# Editing a nanobody against the putative tautomerase YusQ

The target is the bacterial putative tautomerase YusQ: MPLTRIALRAGKPAEYRKALADGIQRSLVDTFNVPKDDMFMLITEHEPGNLIYDRHYLNIERSDDFVVIQLTVSNTRTLEQKKALYRRIVDELAESPGLRREDVFINLVEVEKENWSFGNGLCQYSRSSV

The starting nanobody, numbered sequentially along its chain: EVQLQASGGGLVQAGGSLRLSCAASGRRSRGRQRAWFRQAPGKEREFVTAIRWILGETSYTDSVKGRFTISRDNAKNTVYLEMNSLKPEDTAVYYCATRAGATLEELRDLDGFDYWGQGTQVTVSS

Structure prediction before any mutation:
Amino acid sequence: MPLTRIALRAGKPAEYRKALADGIQRSLVDTFNVPKDDMFMLITEHEPGNLIYDRHYLNIERSDDFVVIQLTVSNTRTLEQKKALYRRIVDELAESPGLRREDVFINLVEVEKENWSFGNGLCQYSRSSV
Amino acid sequence: EVQLQASGGGLVQAGGSLRLSCAASGRRSRGRQRAWFRQAPGKEREFVTAIRWILGETSYTDSVKGRFTISRDNAKNTVYLEMNSLKPEDTAVYYCATRAGATLEELRDLDGFDYWGQGTQVTVSS
């Protein structure tokens, strides 16, 4: 189950933000074998002065459409699955909502399964055997 | 696979008006950017106008600013080009095109577009 944070410049319409979320979800489903209904996302909008980035880092040209995607996932995927995820996200978002591949910044944060509590103060992924 | 169908061309006198339509169909066509290019006899295909589909941002070549308007109809998956105050130099085949992902400036470059309509002839008589 992933937790997804999407940060972008304020002023994009709701349809644009929905397309970002949907494209990332499809990518997770297809490359990380995430169940289709496992969706937890936070979208934050930033005034220009609150989204600060190097427009040319590693010779990649970034525009005002720059988006940060931070994904927190359990540490159960291979490097090849991670590479496939990165490629799929940029391809999905280029088709809808039409985001340049250069404007997609992805950070993947891996955690142990025990680092999740989905509610009730319980560690649902822990084994309950004595 | 996106399919584009342009229509609405014709013969018109200078100062007249035409409305071009370009309907899109196919898998994932609805998020893609749309543009109009034109090609006059003996000339290279050139940028006319573009729209970032979901964002609604538009760009125009200088010679058509104030005379041409690009617009969209989401329900019909169709982009329009309203052409007013037409001049003989606007005579050309008009092509609609689509691409994934682009800034407004990148939409001026025809090399970025991967799907093209068949074109529709606009002829402006003096």
């Amino acid at each position: 189950m992933p937790l997804t944070r999407i940060a972008l410049r304020a002023g994009k319409p709701a349809e644009y933000r929905k397309a970002l979320a949907d494209g990332i979800q499809r990518s997770l489903v297809d490359t990380f074998n995430v169940p289709k209904d496992d969706m937890f996302m936070l979208i934050t909008e930033h005034e220009p002065g609150n989204l600060i980035y190097d427009r040319h880092y590693l010779n990649i040209e970034r525009s005002d459409d720059f988006v940060v995607i931070q994904l927190t996932v359990s540490n159960t995927r291979t490097l090849e699955q991670k590479k496939a995820l990165y490629r799929r996200i940029v391809d999905e978002l280029a088709e809808s909502p039409g985001l340049r591949r250069e404007d997609v910044f992805i950070n993947l944060v891996e955690v142990e399964k025990e680092n999740w509590s989905f509610g009730n103060g319980l560690c649902q992924y822990s084994r309950s055997s004595v | 696979e996106v399919q584009l169908q342009a229509s609405g061309g014709g013969l018109v006198q200078a100062g007249g008006s035409l409305r071009l339509s370009c309907a899109a169909s196919g898998r994932r066509s609805r998020g893609r950017q749309r543009a109009w290019f034109r090609q006059a006899p003996g000339k290279e295909r050139e940028f006319v106008t573009a729209i970032r589909w979901i964002l609604g941002e538009t760009s125009y070549t200088d010679s058509v600013k104030g005379r041409f308007t690009i617009s969209r109809d989401n329900a019909k998956n169709t982009v329009y080009l309203e052409m007013n105050s037409l001049k003989p130099e606007d005579t050309a085949v008009y092509y609609c095109a689509t691409r994934a992902g682009a800034t407004l400036e990148e939409l001026r470059d025809l090399d970025g577009f991967d799907y093209w309509g068949q074109g529709t002839q606009v002829t402006v008589s003096s």

All structures and effects on binding described here are computed estimates, and none has been tested experimentally.

## Trial 1: Leu110Glu

Leu110 sits in the binder's CDR3 loop, and its contacts are unknown because the starting design has no reliable placement on YusQ. Does the Leu110Glu variant retain less predicted affinity?

Result: Yes, it is predicted to retain less. The variant cannot be placed either, so no contact explains the loss. The starting design remains the parent sequence, the best so far and the basis for the next trial.

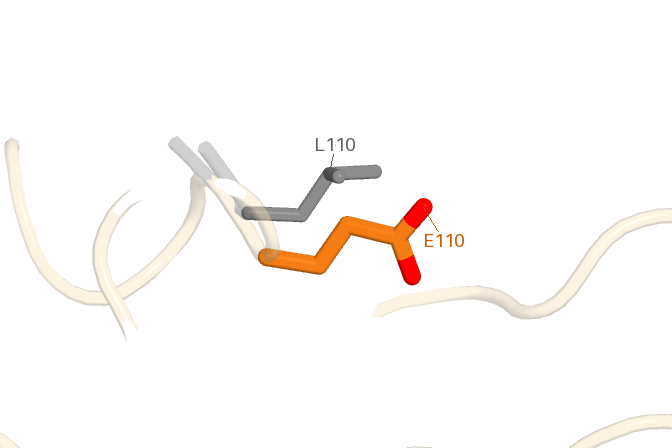
Leu110Glu, with the old side chain gray and the new one orange; target residues, blue in these close-ups, are too distant to appear. Only one of the repeated predictions is pictured each time, with dashes for its possible hydrogen bonds; the discussion ignores those that don't recur across predictions.

## Trial 2: Arg32His + Gly101Trp

Neither Arg32 in the binder's CDR1 nor Gly101 in CDR3 has an identifiable partner. Would Arg32His + Gly101Trp be a step backward?

Result: Yes, predicted binding worsens. The pair removes a positive charge and adds a bulky ring, but the binding position stays uncertain and the two effects cannot be separated.

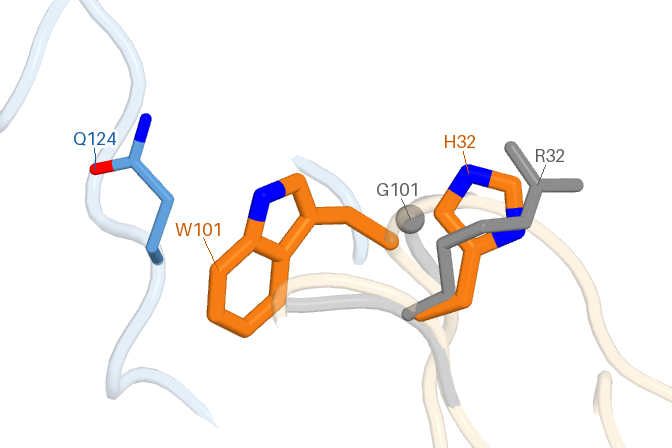
Arg32His + Gly101Trp near target Gln124, with the old binder overlaid on the new pose.

## Trial 3: Arg52Leu

Arg52, in the binder's CDR2, also lacks assignable contacts. Is Arg52Leu, which trades its charge for a hydrophobic side chain, likely to gain or lose affinity?

Result: It is predicted to lose affinity. Neither version docks convincingly, leaving the cause open.

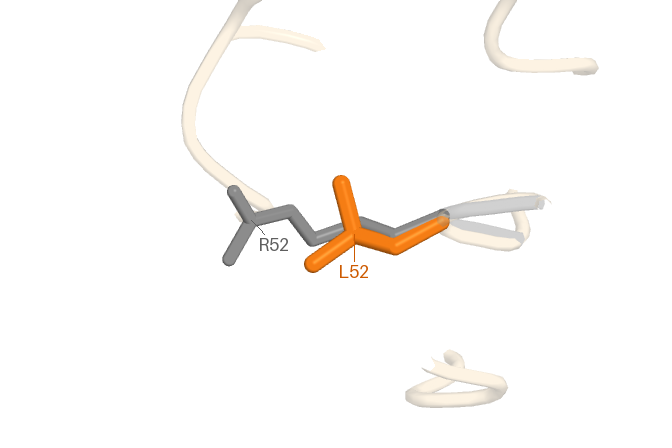
Arg52Leu, with the old binder overlaid on the new pose and no target residue nearby.

## Trial 4: Arg52Thr

Threonine puts a small, polar side chain at the same CDR2 position. Is predicted binding gained or reduced with Arg52Thr?

Result: Reduced, in the model, again without a dependable pose. Two different neutral residues both trail arginine, suggesting that its charge or length matters.

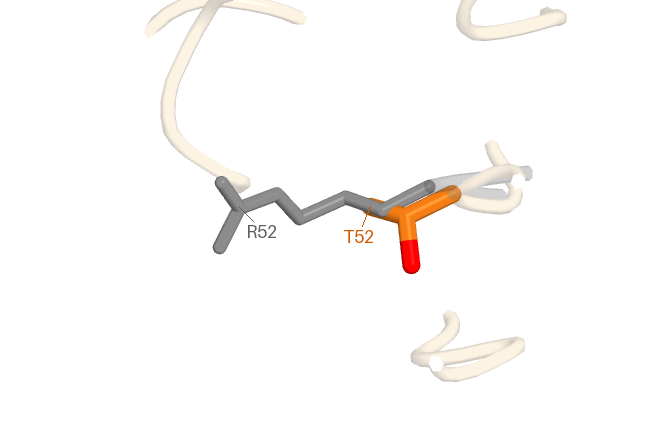
Arg52Thr, with the old binder overlaid on the new pose and no target residue in range.

## Trial 5: Gln33His + Ala100Gly

The binder's Gln33 in CDR1 and Ala100 in CDR3 have no established contacts. Is the nanobody predicted to bind better with Gln33His + Ala100Gly?

Result: Yes, predicted binding is far better, and a credible pose emerges. His33 rests against target Gly98 and hydrogen-bonds to its backbone, while binder Gly100 just grazes target Ala94. The histidine ring may anchor this target loop while losing a methyl group lets CDR3 settle closer, though this trial cannot divide the credit. Both replacements enter the parent sequence.

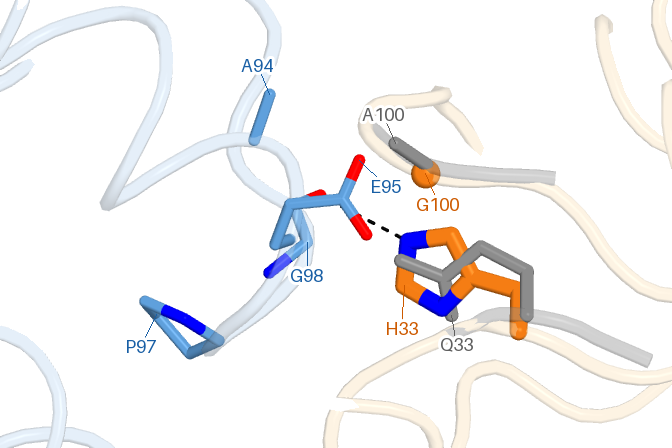
Gln33His + Ala100Gly beside target Ala94, Glu95, Pro97 and Gly98.

## Trial 6: Leu55Phe

Leu55 in the binder's CDR2 lies against target Tyr16, on a helix. True or false: with Leu55Phe, the nanobody is no longer expected to bind as well as the parent sequence?

Result: True, predicted binding is much weaker, and the pose becomes uncertain. Both residues are hydrophobic, so shape is the likely problem: a broad, rigid ring may not fit where leucine does.

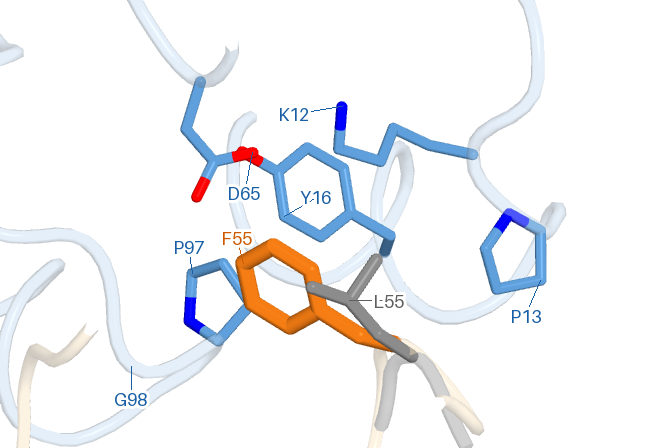
Leu55Phe with target Lys12, Pro13, Tyr16, Asp65, Pro97 and Gly98.

## Trial 7: Arg32Glu

Binder Arg32 now holds target Glu95 through a salt bridge and a hydrogen bond between their backbones. Does Arg32Glu retain less predicted affinity than the parent sequence?

Result: Yes, far less in the model, with no reliable placement. Glutamate could in principle keep the backbone bond, so the likelier cause is that charge reversal turns attraction to Glu95 into repulsion.

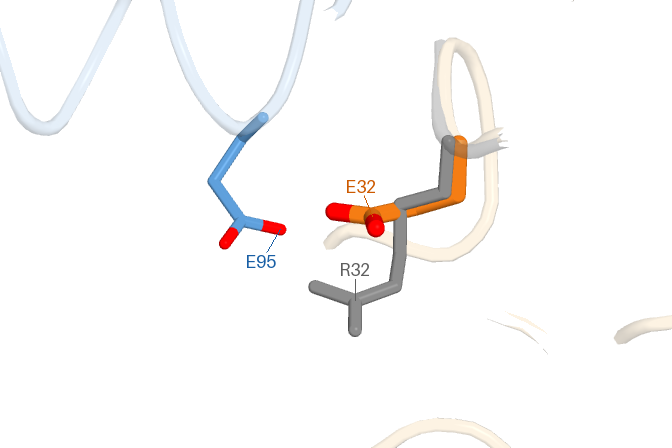
Arg32Glu beside target Glu95, overlaid on the parent's pose.

## Trial 8: Gly101Ser

The backbone of binder Gly101 hydrogen-bonds to that of target Ala94. Would Gly101Ser be a step backward?

Result: Yes, predicted binding worsens sharply, and the nanobody no longer docks convincingly. Backbone pairing brings chains close together, perhaps too close for even serine's side chain. The loop may also need a bend that only glycine adopts easily.

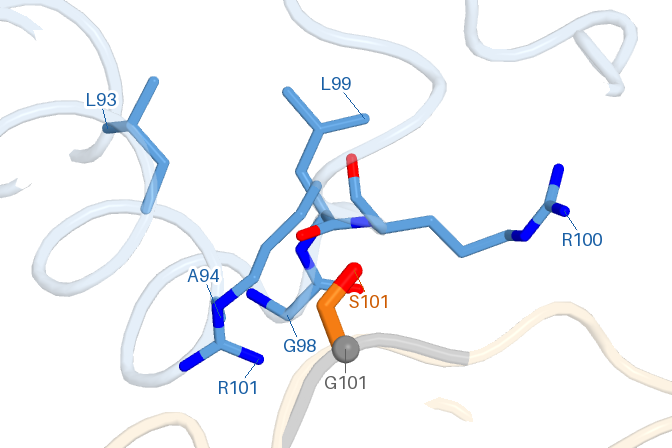
Gly101Ser overlaid on the parent's pose, near target Leu93, Ala94 and Gly98 through Arg101.

## Trial 9: Arg28Asp + Glu106Trp

Binder Arg28 in CDR1 forms a salt bridge with target Glu92, and binder Glu106 in CDR3 forms one with target Arg100. Is Arg28Asp + Glu106Trp likely to gain or lose affinity?

Result: A large loss is predicted, and no trustworthy pose remains. Aspartate would face another negative charge, and tryptophan cannot form a salt bridge. Either replacement, or both, could be responsible.

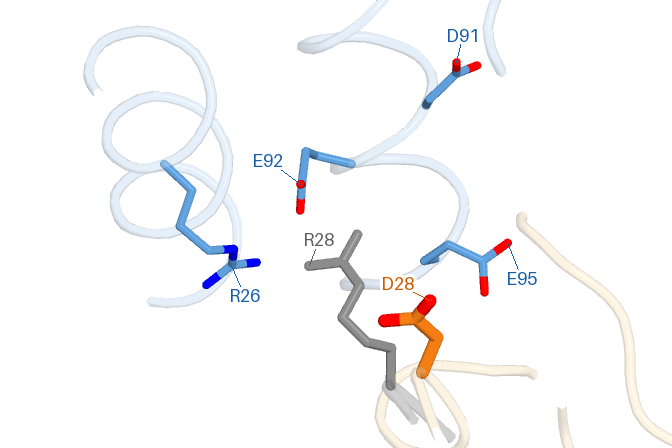
Arg28Asp overlaid on the parent's pose, near target Arg26, Asp91, Glu92 and Glu95.

## Trial 10: His33Asn + Gly100Ala

Binder His33 packs and hydrogen-bonds at target Gly98, while binder Gly100 brushes target Ala94. Is predicted binding gained or reduced with His33Asn + Gly100Ala?

Result: Reduced, and the modeled nanobody adopts a different pose. Asn33 finds no lasting contact, and the restored Ala100 leans on target Arg100. Asparagine may be a poor substitute for the ring, or alanine's methyl group may displace CDR3.

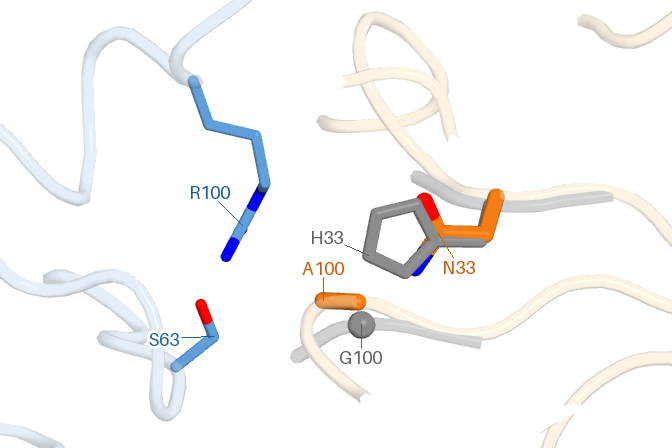
His33Asn + Gly100Ala near target Ser63 and Arg100, with the old binder overlaid on the new pose.

## Trial 11: Arg52Phe

In the parent sequence, binder Arg52 makes a salt bridge to Asp65 on a target loop. Is the nanobody predicted to bind better with Arg52Phe?

Result: No, predicted binding is far worse, and the placement becomes unreliable. Phenylalanine offers Asp65 no complementary charge. A need for that charge would also fit the leucine and threonine results, although those had no clear pose to inspect.

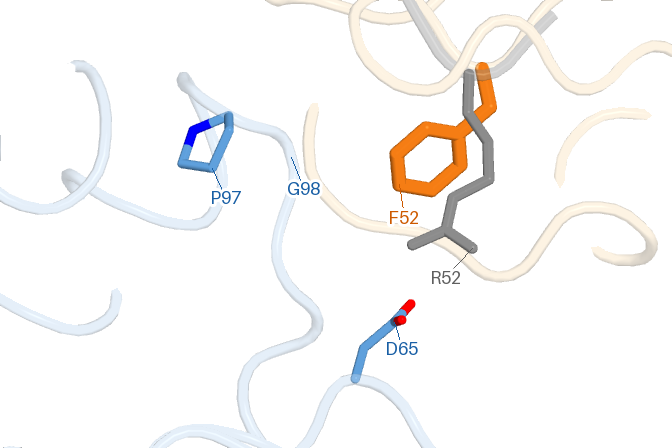
Arg52Phe with target Asp65, Pro97 and Gly98.

## Trial 12: Gly31His + Gly101Tyr

Gly31 in the binder's CDR1 skims target Glu95, Ser96, Pro97 and Gly98, while binder Gly101 pairs with the backbone of target Ala94. True or false: Gly31His + Gly101Tyr is expected to bind less well than the parent sequence?

Result: True, the predicted loss is large, and the new contacts cannot be assigned. Rings replacing glycines so near the target probably cause crowding, at one site or both.

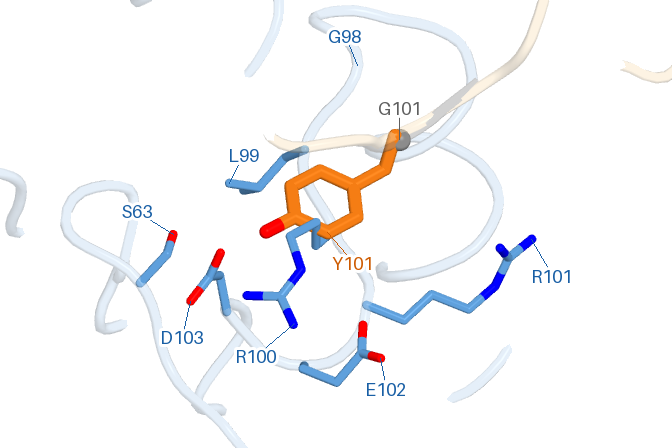
Gly101Tyr overlaid on the parent's pose, near target Ser63 and Gly98 through Asp103.

## Trial 13: Phe113Tyr

Phe113 in the binder's CDR3 makes no consistent contact with YusQ. Does Phe113Tyr, which adds a hydroxyl group, retain less predicted affinity?

Result: No, it is predicted to hold more. Tyr113 has no steady target partner either, so contacts do not explain the gain. The hydroxyl might help support the loop's shape. Tyr113 joins the parent sequence.

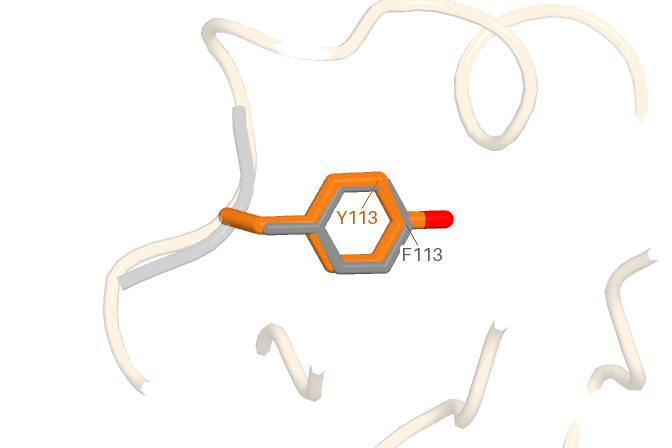
Phe113Tyr, with no target residue close enough to draw.

## Trial 14: His33Met + Gly100Ala

Binder His33 offers target Gly98 both packing and a hydrogen bond, and binder Gly100 lightly touches target Ala94. Would His33Met + Gly100Ala be a step backward?

Result: Yes, predicted binding worsens. Met33 still lies against Gly98 but lacks the hydrogen bond, while Ala100 presses more fully on Ala94. The missing bond, the added methyl group or both may account for the decline.

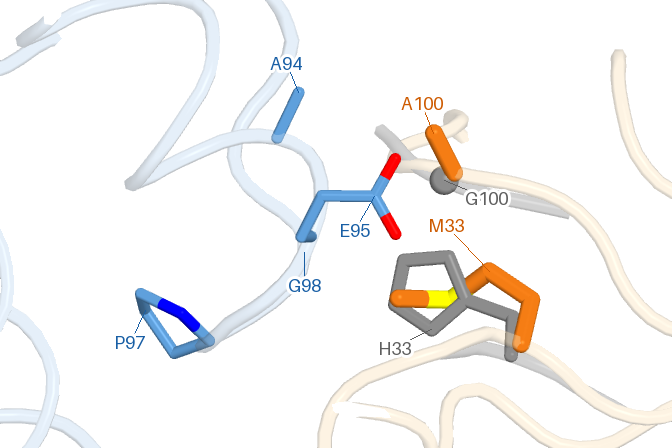
His33Met + Gly100Ala beside target Ala94, Glu95, Pro97 and Gly98.

## Trial 15: Gly100Ser

Here binder Gly100, with its glancing contact to target Ala94, changes alone. Is Gly100Ser likely to gain or lose affinity?

Result: It is predicted to lose affinity, even though Ser100 sits against both target Ala94 and Glu95. More contact need not mean a better fit. A side chain here may hold CDR3 away from the helix or restrict its shape, which would also fit the alanine variants.

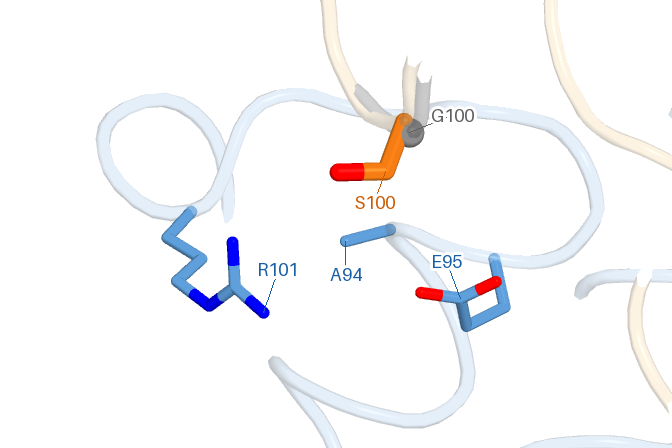
Gly100Ser with target Ala94, Glu95 and Arg101.

## Trial 16: Gly31Ser + Gly101Val

Binder Gly31 grazes target Glu95 through Gly98, and binder Gly101 bonds to the backbone of target Ala94. Is predicted binding gained or reduced with Gly31Ser + Gly101Val?

Result: Greatly reduced, in the model, with no convincing pose. Branched valine plausibly disturbs a position that did not tolerate serine, though the replacement at 31 may contribute too.

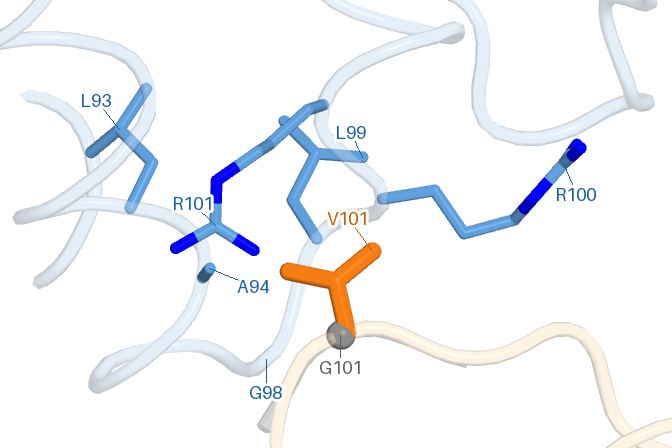
Gly101Val overlaid on the parent's pose, near target Leu93, Ala94 and Gly98 through Arg101.

## Trial 17: Glu105Arg

Glu105 in the binder's CDR3 has no persistent target contact. Is the nanobody predicted to bind better with the charge reversal Glu105Arg?

Result: Yes, predicted binding improves. Arg105 also lacks a regular partner on YusQ, so any explanation, such as altered loop shape or longer-range electrostatics, is tentative. Arg105 is carried into the parent sequence.

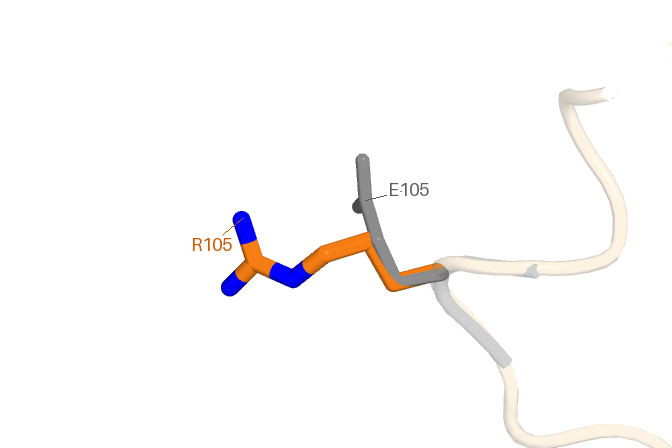
Glu105Arg, with no target residue close enough to draw.

## Trial 18: Gly101Ser

With Tyr113 and Arg105 in place, binder Gly101 still shares a backbone hydrogen bond with target Ala94. True or false: in this setting, Gly101Ser is expected to bind less well than the parent sequence?

Result: True, predicted binding falls steeply and the pose is again uncertain. Repeating the outcome of trial 8 strengthens the inference that this position needs glycine's small size or flexibility. Gly101 stays.

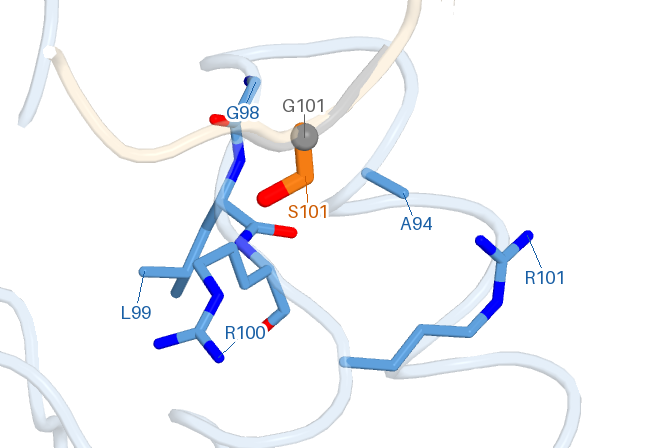
Gly101Ser overlaid on the parent's pose, near target Ala94 and Gly98 through Arg101.

## What YusQ wants from a binder

The best design carries Gln33His + Ala100Gly + Glu105Arg + Phe113Tyr. It is predicted to bind far better than the starting nanobody, with moderate confidence in the modeled interface.

Its sequence: EVQLQASGGGLVQAGGSLRLSCAASGRRSRGRHRAWFRQAPGKEREFVTAIRWILGETSYTDSVKGRFTISRDNAKNTVYLEMNSLKPEDTAVYYCATRGGATLRELRDLDGYDYWGQGTQVTVSS

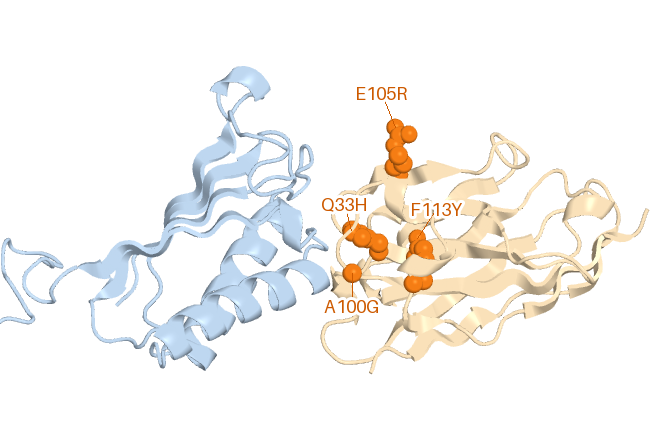
The final complex, with the target pale blue, the binder pale orange and side chains that differ from the start as orange spheres.

The predictions favor a close fit to the target's backbone from Ala94 to Gly98, where a helix gives way to a loop. Binder Gly101, Arg32 and Ala102 make backbone hydrogen bonds to target Ala94, Glu95 and Gly98, respectively. Histidine at binder position 33 adds both packing and a hydrogen bond, and glycine is preferred at 100 and especially 101. Binder Gly31 also seems worth keeping, though it never changes alone.

Around this center, the models favor complementary charges. Binder Arg28, Arg32, Arg52 and framework Arg72 pair with target Glu92, Glu95, Asp65 and Glu15, respectively, although Arg28 also lies near the like charges of target Arg26 and Arg88. Target Arg100 takes a salt bridge from binder Glu106 and packing from binder Thr103. Aliphatic side chains complete the interface, with binder Ile54 against target Glu15, Tyr16 and Pro97, and binder Leu55 against Tyr16.

Tyrosine at binder position 113 and arginine at 105 are favored without any steady target contact. The predictions argue against adding side chains to the closely fitted glycines, removing or reversing the paired charges, and enlarging Leu55 to phenylalanine.